# Designing a minibinder for ribosomal protein bL21

The target is the bacterial large ribosomal subunit protein bL21.

Target sequence: MFAIIRTGGKQYRVAQNDTLLVEKLDAKEGDTVKFDDVLFAEGGKKASVIGKVVSQLRADKILIMKKKRRKHYKRTIGHRQHLTKVEITEVKSA

Starting binder sequence: PLPPGMSREEARQIRESIRAVAREMSRREAREFRRLVRRAVRENPNAPVKGIWEIIMRAIMRVLPPHQ

Modelled complex:
Amino acid sequence: MFAIIRTGGKQYRVAQNDTLLVEKLDAKEGDTVKFDDVLFAEGGKKASVIGKVVSQLRADKILIMKKKRRKHYKRTIGHRQHLTKVEITEVKSA
Amino acid sequence: PLPPGMSREEARQIRESIRAVAREMSRREAREFRRLVRRAVRENPNAPVKGIWEIIMRAIMRVLPPHQ
Repeated sequence: MFAIIRTGGKQYRVAQNDTLLVEKLDAKEGDTVKFDDVLFAEGGKKASVIGKVVSQLRADKILIMKKKRRKHYKRTIGHRQHLTKVEITEVKSA
Repeated sequence: PLPPGMSREEARQIRESIRAVAREMSRREAREFRRLVRRAVRENPNAPVKGIWEIIMRAIMRVLPPHQ
């Protein structure tokens, strides 16, 4: 069973046993997190999406430069993004 | 419209799910979403019910902004 969750302003396709990198969640490693904003779920209506926090990460954000004809286009390199690694433990109909 | 072997309840769940998702979209996004679903269903007339759910999922992910 799969669902689409929305967290941190982004959408993620999730299924049981998936591992995701999502926008930072305020939780500790090992904590159980319930994703309240389920946009879509296989089989219809409402789904319960539960994950376990694997780690809290900081990573350099890779900025995708939109191609333009201008020679000089500012890119920010080294911008740190705080991410949470989550393992999806359950996706089921609520 | 609906694949062979689909129950009325399954068809209702699919239509309701499409409607609910479209409400989370702009009018332009919802129009494109519905277009993509119709096209994919037409091109896969023997798709099983699970395949229809996957068609809808792929259409959503194509229409809404990509995740990281």

However plausible they look, the structures and binding effects described here are computed predictions, not measurements.

## 1. Trp53Ala + Gln68Glu

Problem: What happens when the starting binder takes Trp53Ala in helix 3 and Gln68Glu at its C-terminus?

Solution: The candidate underperforms badly in silico and has no reliable docked position. Trp53 normally covers the target's Phe2, Phe40 and Glu42 to Gly44, whereas Gln68 only grazes its Lys10. Losing the broad indole ring is the likelier cause, though the mutations are not tested separately. The starting binder remains the working design.

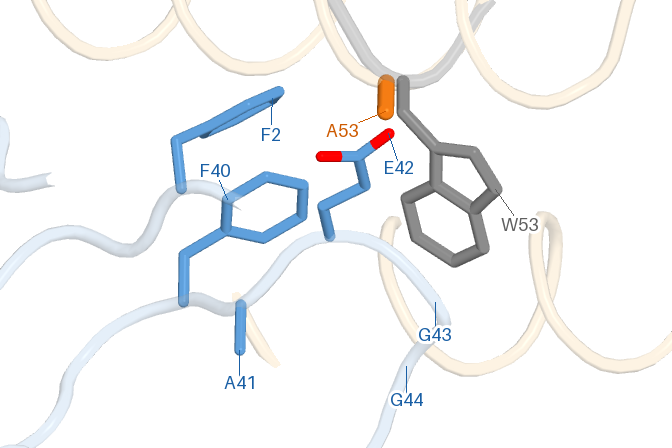
Trp53Ala, overlaid on the earlier pose near target Phe2, Phe40 and Glu42 to Gly44, with the old side chain gray, the new one orange and target residues blue. The close-ups each come from a single predicted structure, whose polar contacts are dashed; the text counts only contacts that most of the models share.

## 2. Gln13Leu

Problem: How does the binder respond to Gln13Leu in helix 1?

Solution: The modelled interface improves. Glutamine brushes the target's Gly43, and leucine extends that light contact to Gly44 and Lys45. A nonpolar side chain may settle more readily against this glycine-rich loop and the aliphatic stem of the lysine. Leu13 joins the working design.

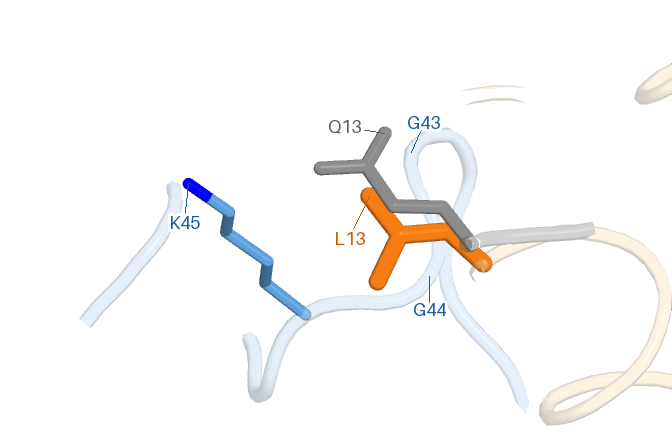
Gln13Leu beside target Gly43, Gly44 and Lys45.

## 3. Ile60Leu

Problem: What does Ile60Leu, a swap between isomers in helix 3, do?

Solution: It sharply underperforms the working design in silico. Ile60 rests against the target's Ile4 and Phe40, but with leucine the binder has no dependable pose. The two side chains share a volume and branch at different carbons, which suggests that this hydrophobic patch is sensitive to shape. Ile60 stays.

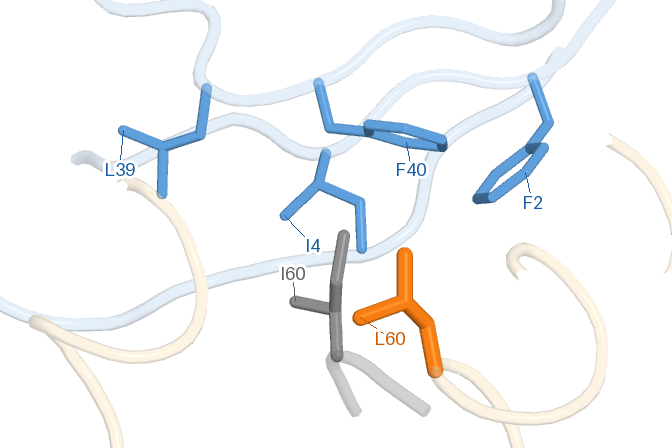
Ile60Leu with target Phe2, Ile4, Leu39 and Phe40.

## 4. Ile60Phe + Gln68Asn

Problem: How does Ile60Phe fare together with Gln68Asn in the tail?

Solution: The modelled interface deteriorates severely, and neither mutation is kept. Phe60 reaches the target's Leu39 as well as Ile4 and Phe40. Asn68 still lies against target Tyr12 but lacks the hydrogen bond that Gln68 makes in this design to the backbone of target Leu21.

Binder residues 57, 61 and 66 gain contacts, while Lys50 loses its salt bridge to target Glu42. The bulky ring may be shifting helix 3, although the tail mutation could also contribute.

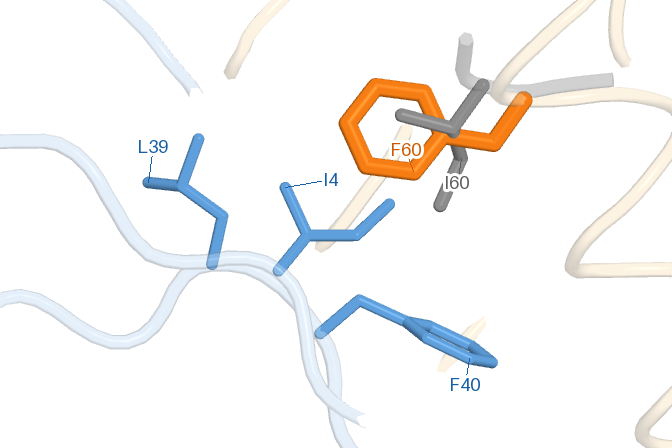
Ile60Phe against target Ile4, Leu39 and Phe40.

## 5. Glu24Arg + Gly51Ala

Problem: What follows from Glu24Arg in helix 1 and Gly51Ala in helix 3?

Solution: This candidate outperforms the working design in silico. Glu24 pairs with the target's Arg6. Arg24 pairs with target Asp37 instead and keeps the contact with Leu39, despite lying near the positive Arg6. Binder Met61 also gains a contact with target Gln11.

Residue 51 has no lasting target contact in either form, but alanine generally stabilizes a helix relative to glycine. Either mutation could account for the gain, and both are carried forward.

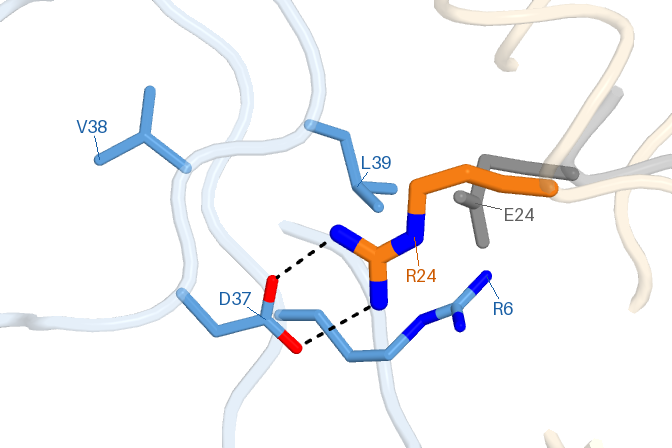
Glu24Arg near target Arg6, Asp37 and Leu39.

## 6. Ile14Val + Val37Ile

Problem: What is the effect of Ile14Val in helix 1 with Val37Ile in helix 2?

Solution: The modelled interface improves, and the working design takes both. Neither position touches the target consistently, before or after, so the contacts offer no explanation. A subtle change in the binder's own packing is one possibility.

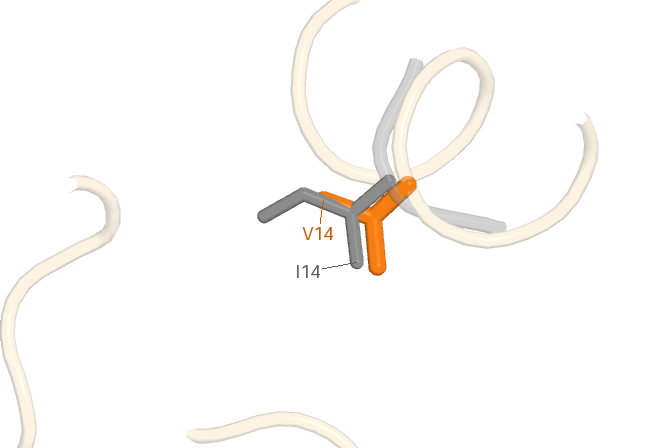
Ile14Val, with no target residue near enough to be drawn.

## 7. Met57Ala

Problem: How does the design fare with Met57Ala in helix 3?

Solution: Alanine outperforms methionine in silico. Met57 lies across the target's Phe2, Ile4 and Arg13, while Ala57 touches only Phe2. Binder Glu54 now forms a salt bridge with Arg13, so removing the long side chain may give these charges room to meet. Ala57 is adopted.

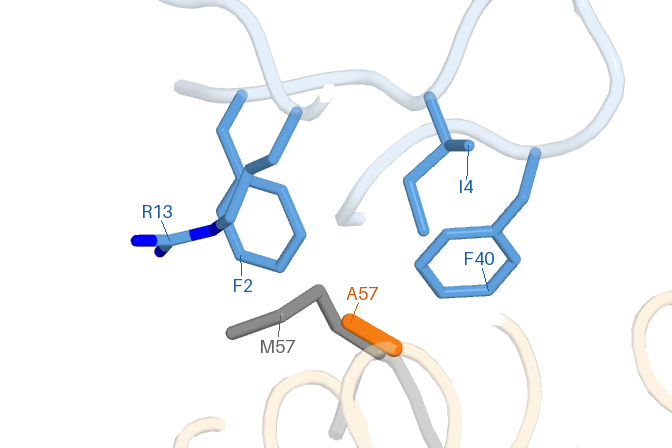
Met57Ala with target Phe2, Ile4, Arg13 and Phe40.

## 8. Pro66Tyr

Problem: What does Pro66Tyr do in the binder's tail?

Solution: The modelled interface is essentially unchanged. Proline skims the target's Lys10 and Gln11, and tyrosine skims only Gln11. The aromatic ring apparently finds no surface to settle on, and the working design keeps Pro66.

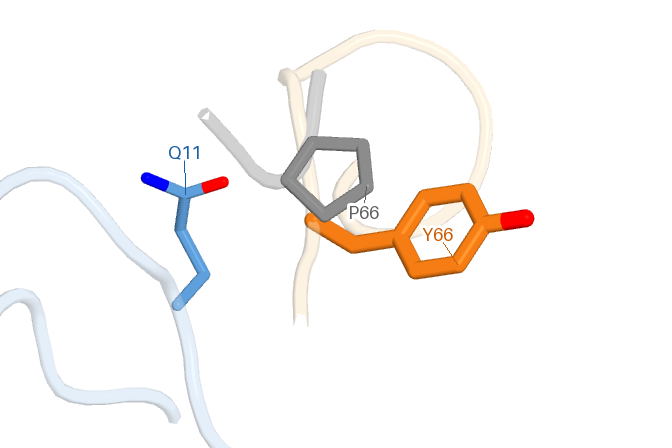
Pro66Tyr near target Gln11.

## 9. Ala57Ile

Problem: What comes of Ala57Ile in helix 3?

Solution: The candidate falls far behind in silico. Isoleucine adds the target's Ile4 and Phe40 to the Phe2 contact, but binder Glu54 leaves Phe2 and Lys50 parts from target Glu42. A stiff side chain branching close to the backbone may wedge the helix out of place, where flexible methionine could partly adapt. Ala57 remains.

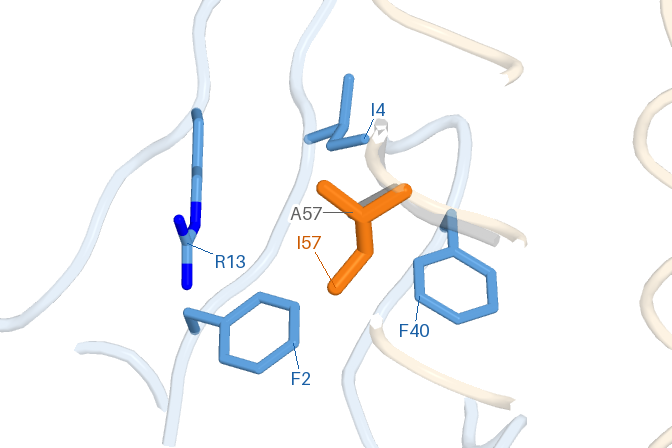
Ala57Ile among target Phe2, Ile4, Arg13 and Phe40.

## 10. Ala57Asp

Problem: And what about Ala57Asp at the same position?

Solution: The modelled interface deteriorates greatly, so alanine is retained. Asp57 touches the target's Phe2 and forms a salt bridge with Arg13, but binder Glu54 loses its own bridge to that arginine and Met61 loses target Gln11. The new ion pair merely replaces an existing one, probably at the cost of putting a charge against a hydrophobic surface.

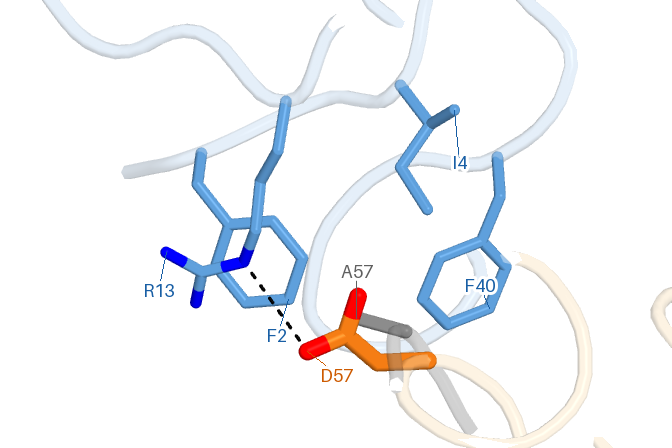
Ala57Asp with target Phe2, Ile4, Arg13 and Phe40.

## 11. Arg24Glu + Trp53Arg

Problem: How does Arg24Glu in helix 1 perform alongside Trp53Arg in helix 3?

Solution: The pair underperforms by a wide margin in silico and is dropped. Glu24 regains the salt bridge to target Arg6 but sits near the like-charged Asp37. Arg53 holds on to target Phe40 and Glu42 while giving up Gly43 and Gly44. The binder's Lys50 bridge to Glu42 and its Glu54 contact with Phe2 also disappear.

Earlier working designs tolerate Glu24, so suspicion falls mainly on the loss of tryptophan's flat face, though this candidate does not isolate it.

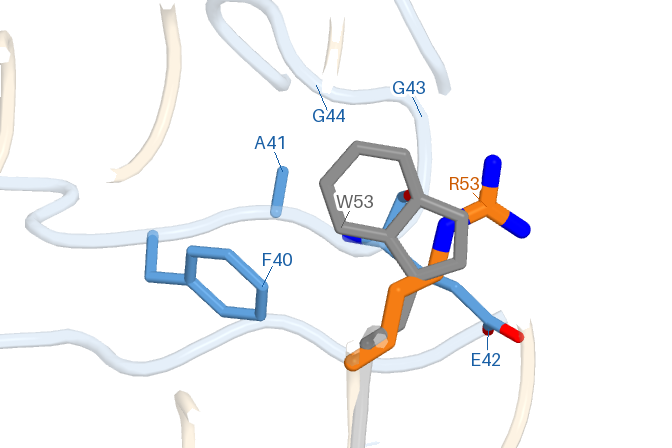
Trp53Arg beside target Phe40 and Glu42 to Gly44.

## 12. Ser17Arg + Pro65Glu

Problem: What results from Ser17Arg in helix 1 and Pro65Glu in the tail?

Solution: The modelled interface deteriorates markedly. Ser17 sits against the target's Phe40, whereas arginine contacts Gly44 instead. Glu65 keeps proline's faint contact with target Gln11 but not the one with Gly9. Binder Ala57 meets Phe40, and Lys50 loses target Glu42.

Arginine may be too long for the space beside Phe40, or the tail may miss proline's rigidity. Both mutations are discarded.

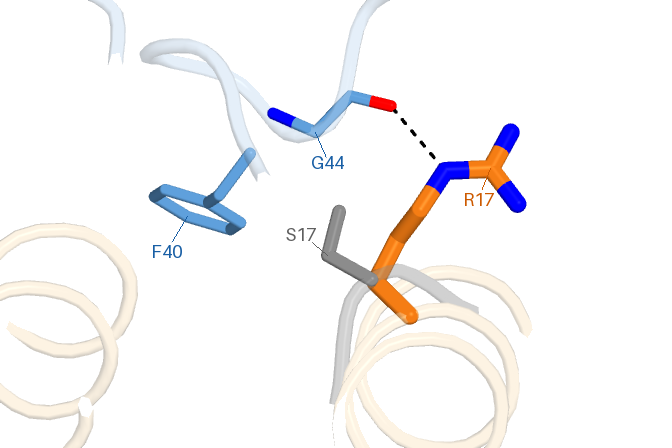
Ser17Arg near target Phe40 and Gly44.

## 13. His67Trp

Problem: How does His67Trp, near the C-terminus, affect the design?

Solution: The candidate performs about equally in silico. His67 touches target Lys10 in the starting complex, but it has no persistent contact in the working design, and tryptophan makes none either. The larger ring seems to have nothing to engage, and His67 stays.

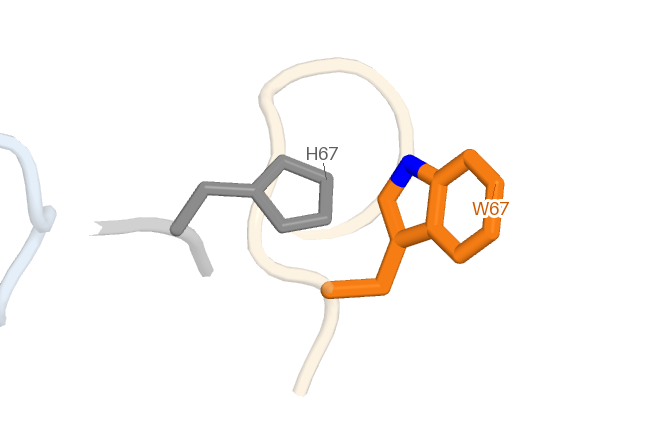
His67Trp, with the earlier binder overlaid on the new pose and no target residue close enough to show.

## 14. Met61Phe

Problem: What does Met61Phe in helix 3 bring?

Solution: The modelled interface holds level. Phenylalanine preserves methionine's contacts with the target's Ile4 and Gln11 and adds Tyr12 and Arg13. This site appears roomy enough for a ring, but wider contact brings no clear predicted gain. The working design keeps Met61.

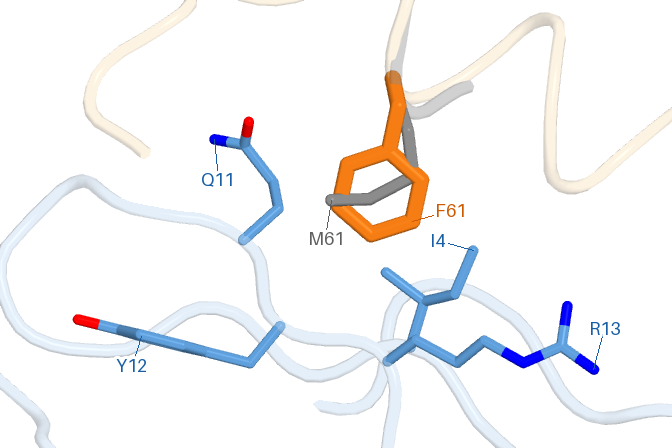
Met61Phe against target Ile4, Gln11, Tyr12 and Arg13.

## 15. Arg24Pro + Ile56Leu

Problem: What happens with Arg24Pro in helix 1 and Ile56Leu in helix 3?

Solution: The candidate underperforms heavily in silico and is set aside. Pro24 loses both the salt bridge to target Asp37 and the contact with Leu39. Leu56 meets target Phe40 just as isoleucine does. Binder His67 gains packing and a backbone hydrogen bond with target Lys10, without rescuing the result.

Proline, which lacks the amide hydrogen a helix relies on, is the likelier culprit, but a cost from Leu56 cannot be excluded.

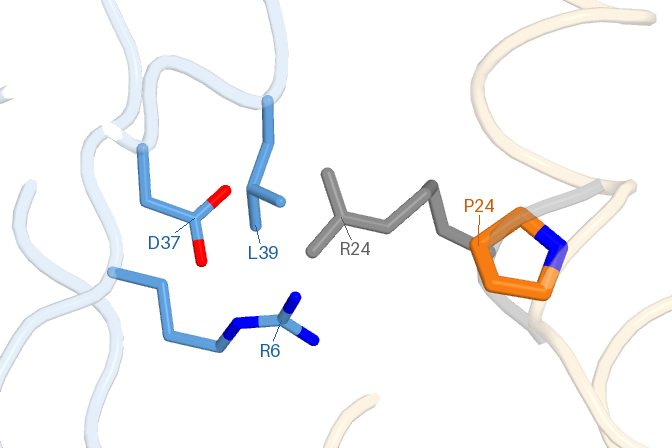
Arg24Pro near target Arg6, Asp37 and Leu39.

## 16. Val21Leu

Problem: How does Val21Leu in helix 1 compare?

Solution: The modelled interface deteriorates, so Val21 is kept. Leucine reaches the target's Leu39 in addition to Phe40, and binder Trp53 and Ala57 gain hydrophobic contacts. However, binder Ser17 loses Phe40, Arg24 loses Leu39 and Met61 loses target Ile4. The extra carbon seems to rearrange a fit that is already snug.

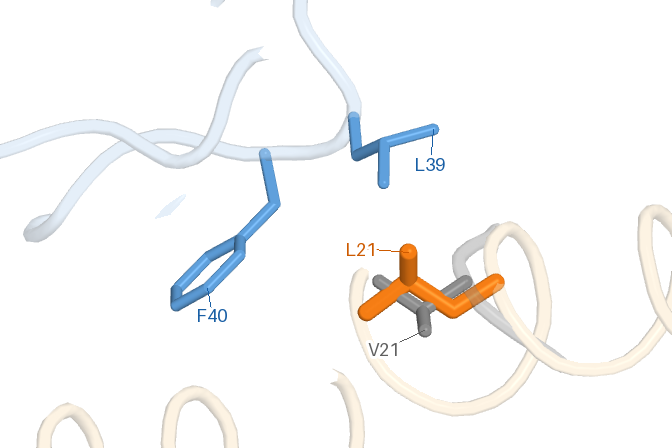
Val21Leu against target Leu39 and Phe40.

## 17. Lys50Ala + Glu54Asn

Problem: What is the outcome of Lys50Ala and Glu54Asn, both in helix 3?

Solution: The candidate matches the working design in silico, near enough, and is not adopted. Ala50 gives up the salt bridge to target Glu42. Asn54 stays against target Phe2 and contacts Arg13 through a hydrogen bond in place of a salt bridge.

Neither ion pair appears essential, at least in this combination. Loss of the Lys50 bridge in earlier candidates may therefore be a symptom of a disturbed fit more than a cause.

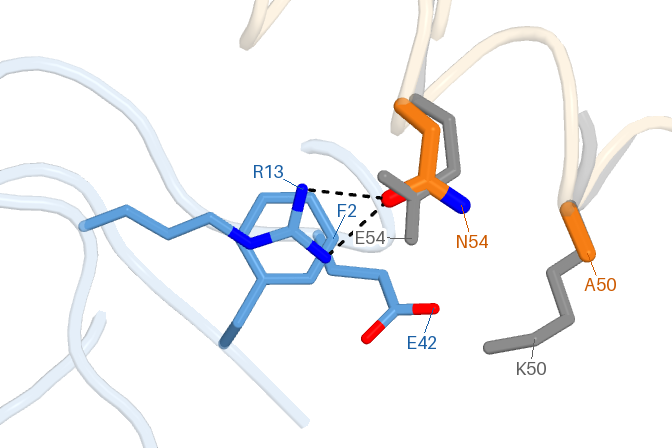
Lys50Ala + Glu54Asn with target Phe2, Arg13 and Glu42.

## The final design

The best design overall comes from candidate 7 and carries Gln13Leu + Ile14Val + Glu24Arg + Val37Ile + Gly51Ala + Met57Ala. It far outperforms the starting binder in silico, and its interface is predicted with confidence.

Final binder sequence: PLPPGMSREEARLVRESIRAVARRMSRREAREFRRLIRRAVRENPNAPVKAIWEIIARAIMRVLPPHQ

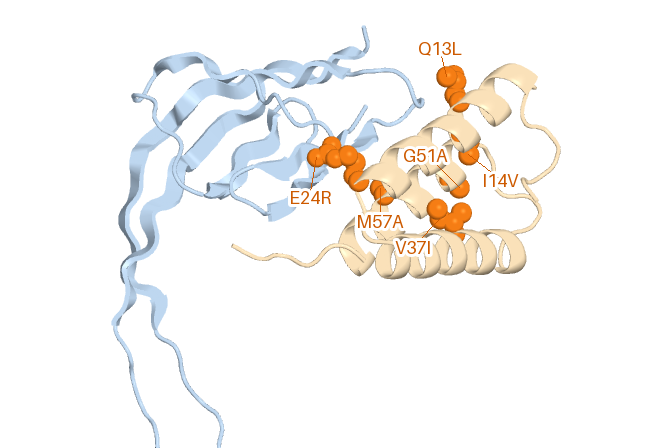
The final complex, with the target pale blue, the binder pale orange and side chains that differ from the start shown as orange spheres.

## What bL21 wants from a binder

The predictions favor a closely fitted hydrophobic surface over the target's Phe2, Ile4 and Phe40. On helix 3, that means a broad aromatic Trp53 spanning Phe40 and the neighboring loop, Ile56 and Ile60 against Phe40, and a small Ala57 beside Phe2. Binder position 61 accepts methionine or phenylalanine over target Ile4 and Gln11, which Leu64 also touches.

On helix 1, the favored design places compact Ser17 and Val21 against target Phe40, with nonpolar Leu13 at Gly44 and Lys45. Binder Arg24 pairs with target Asp37 and Glu54 with target Arg13, though neutral asparagine can serve at 54 when paired with Ala50. Ala51, Val14 and Ile37 belong to improved candidates without making steady target contacts.

The models argue against leucine at binder positions 21 and 60, and against isoleucine or aspartate at 57. Evidence from paired mutations also cautions against replacing Trp53 or introducing Phe60, Arg17 or Pro24. Larger aromatic residues at tail positions 66 and 67 offer no computed benefit. Across this interface, predicted binding seems to depend more on well-fitted side chains than on added contacts.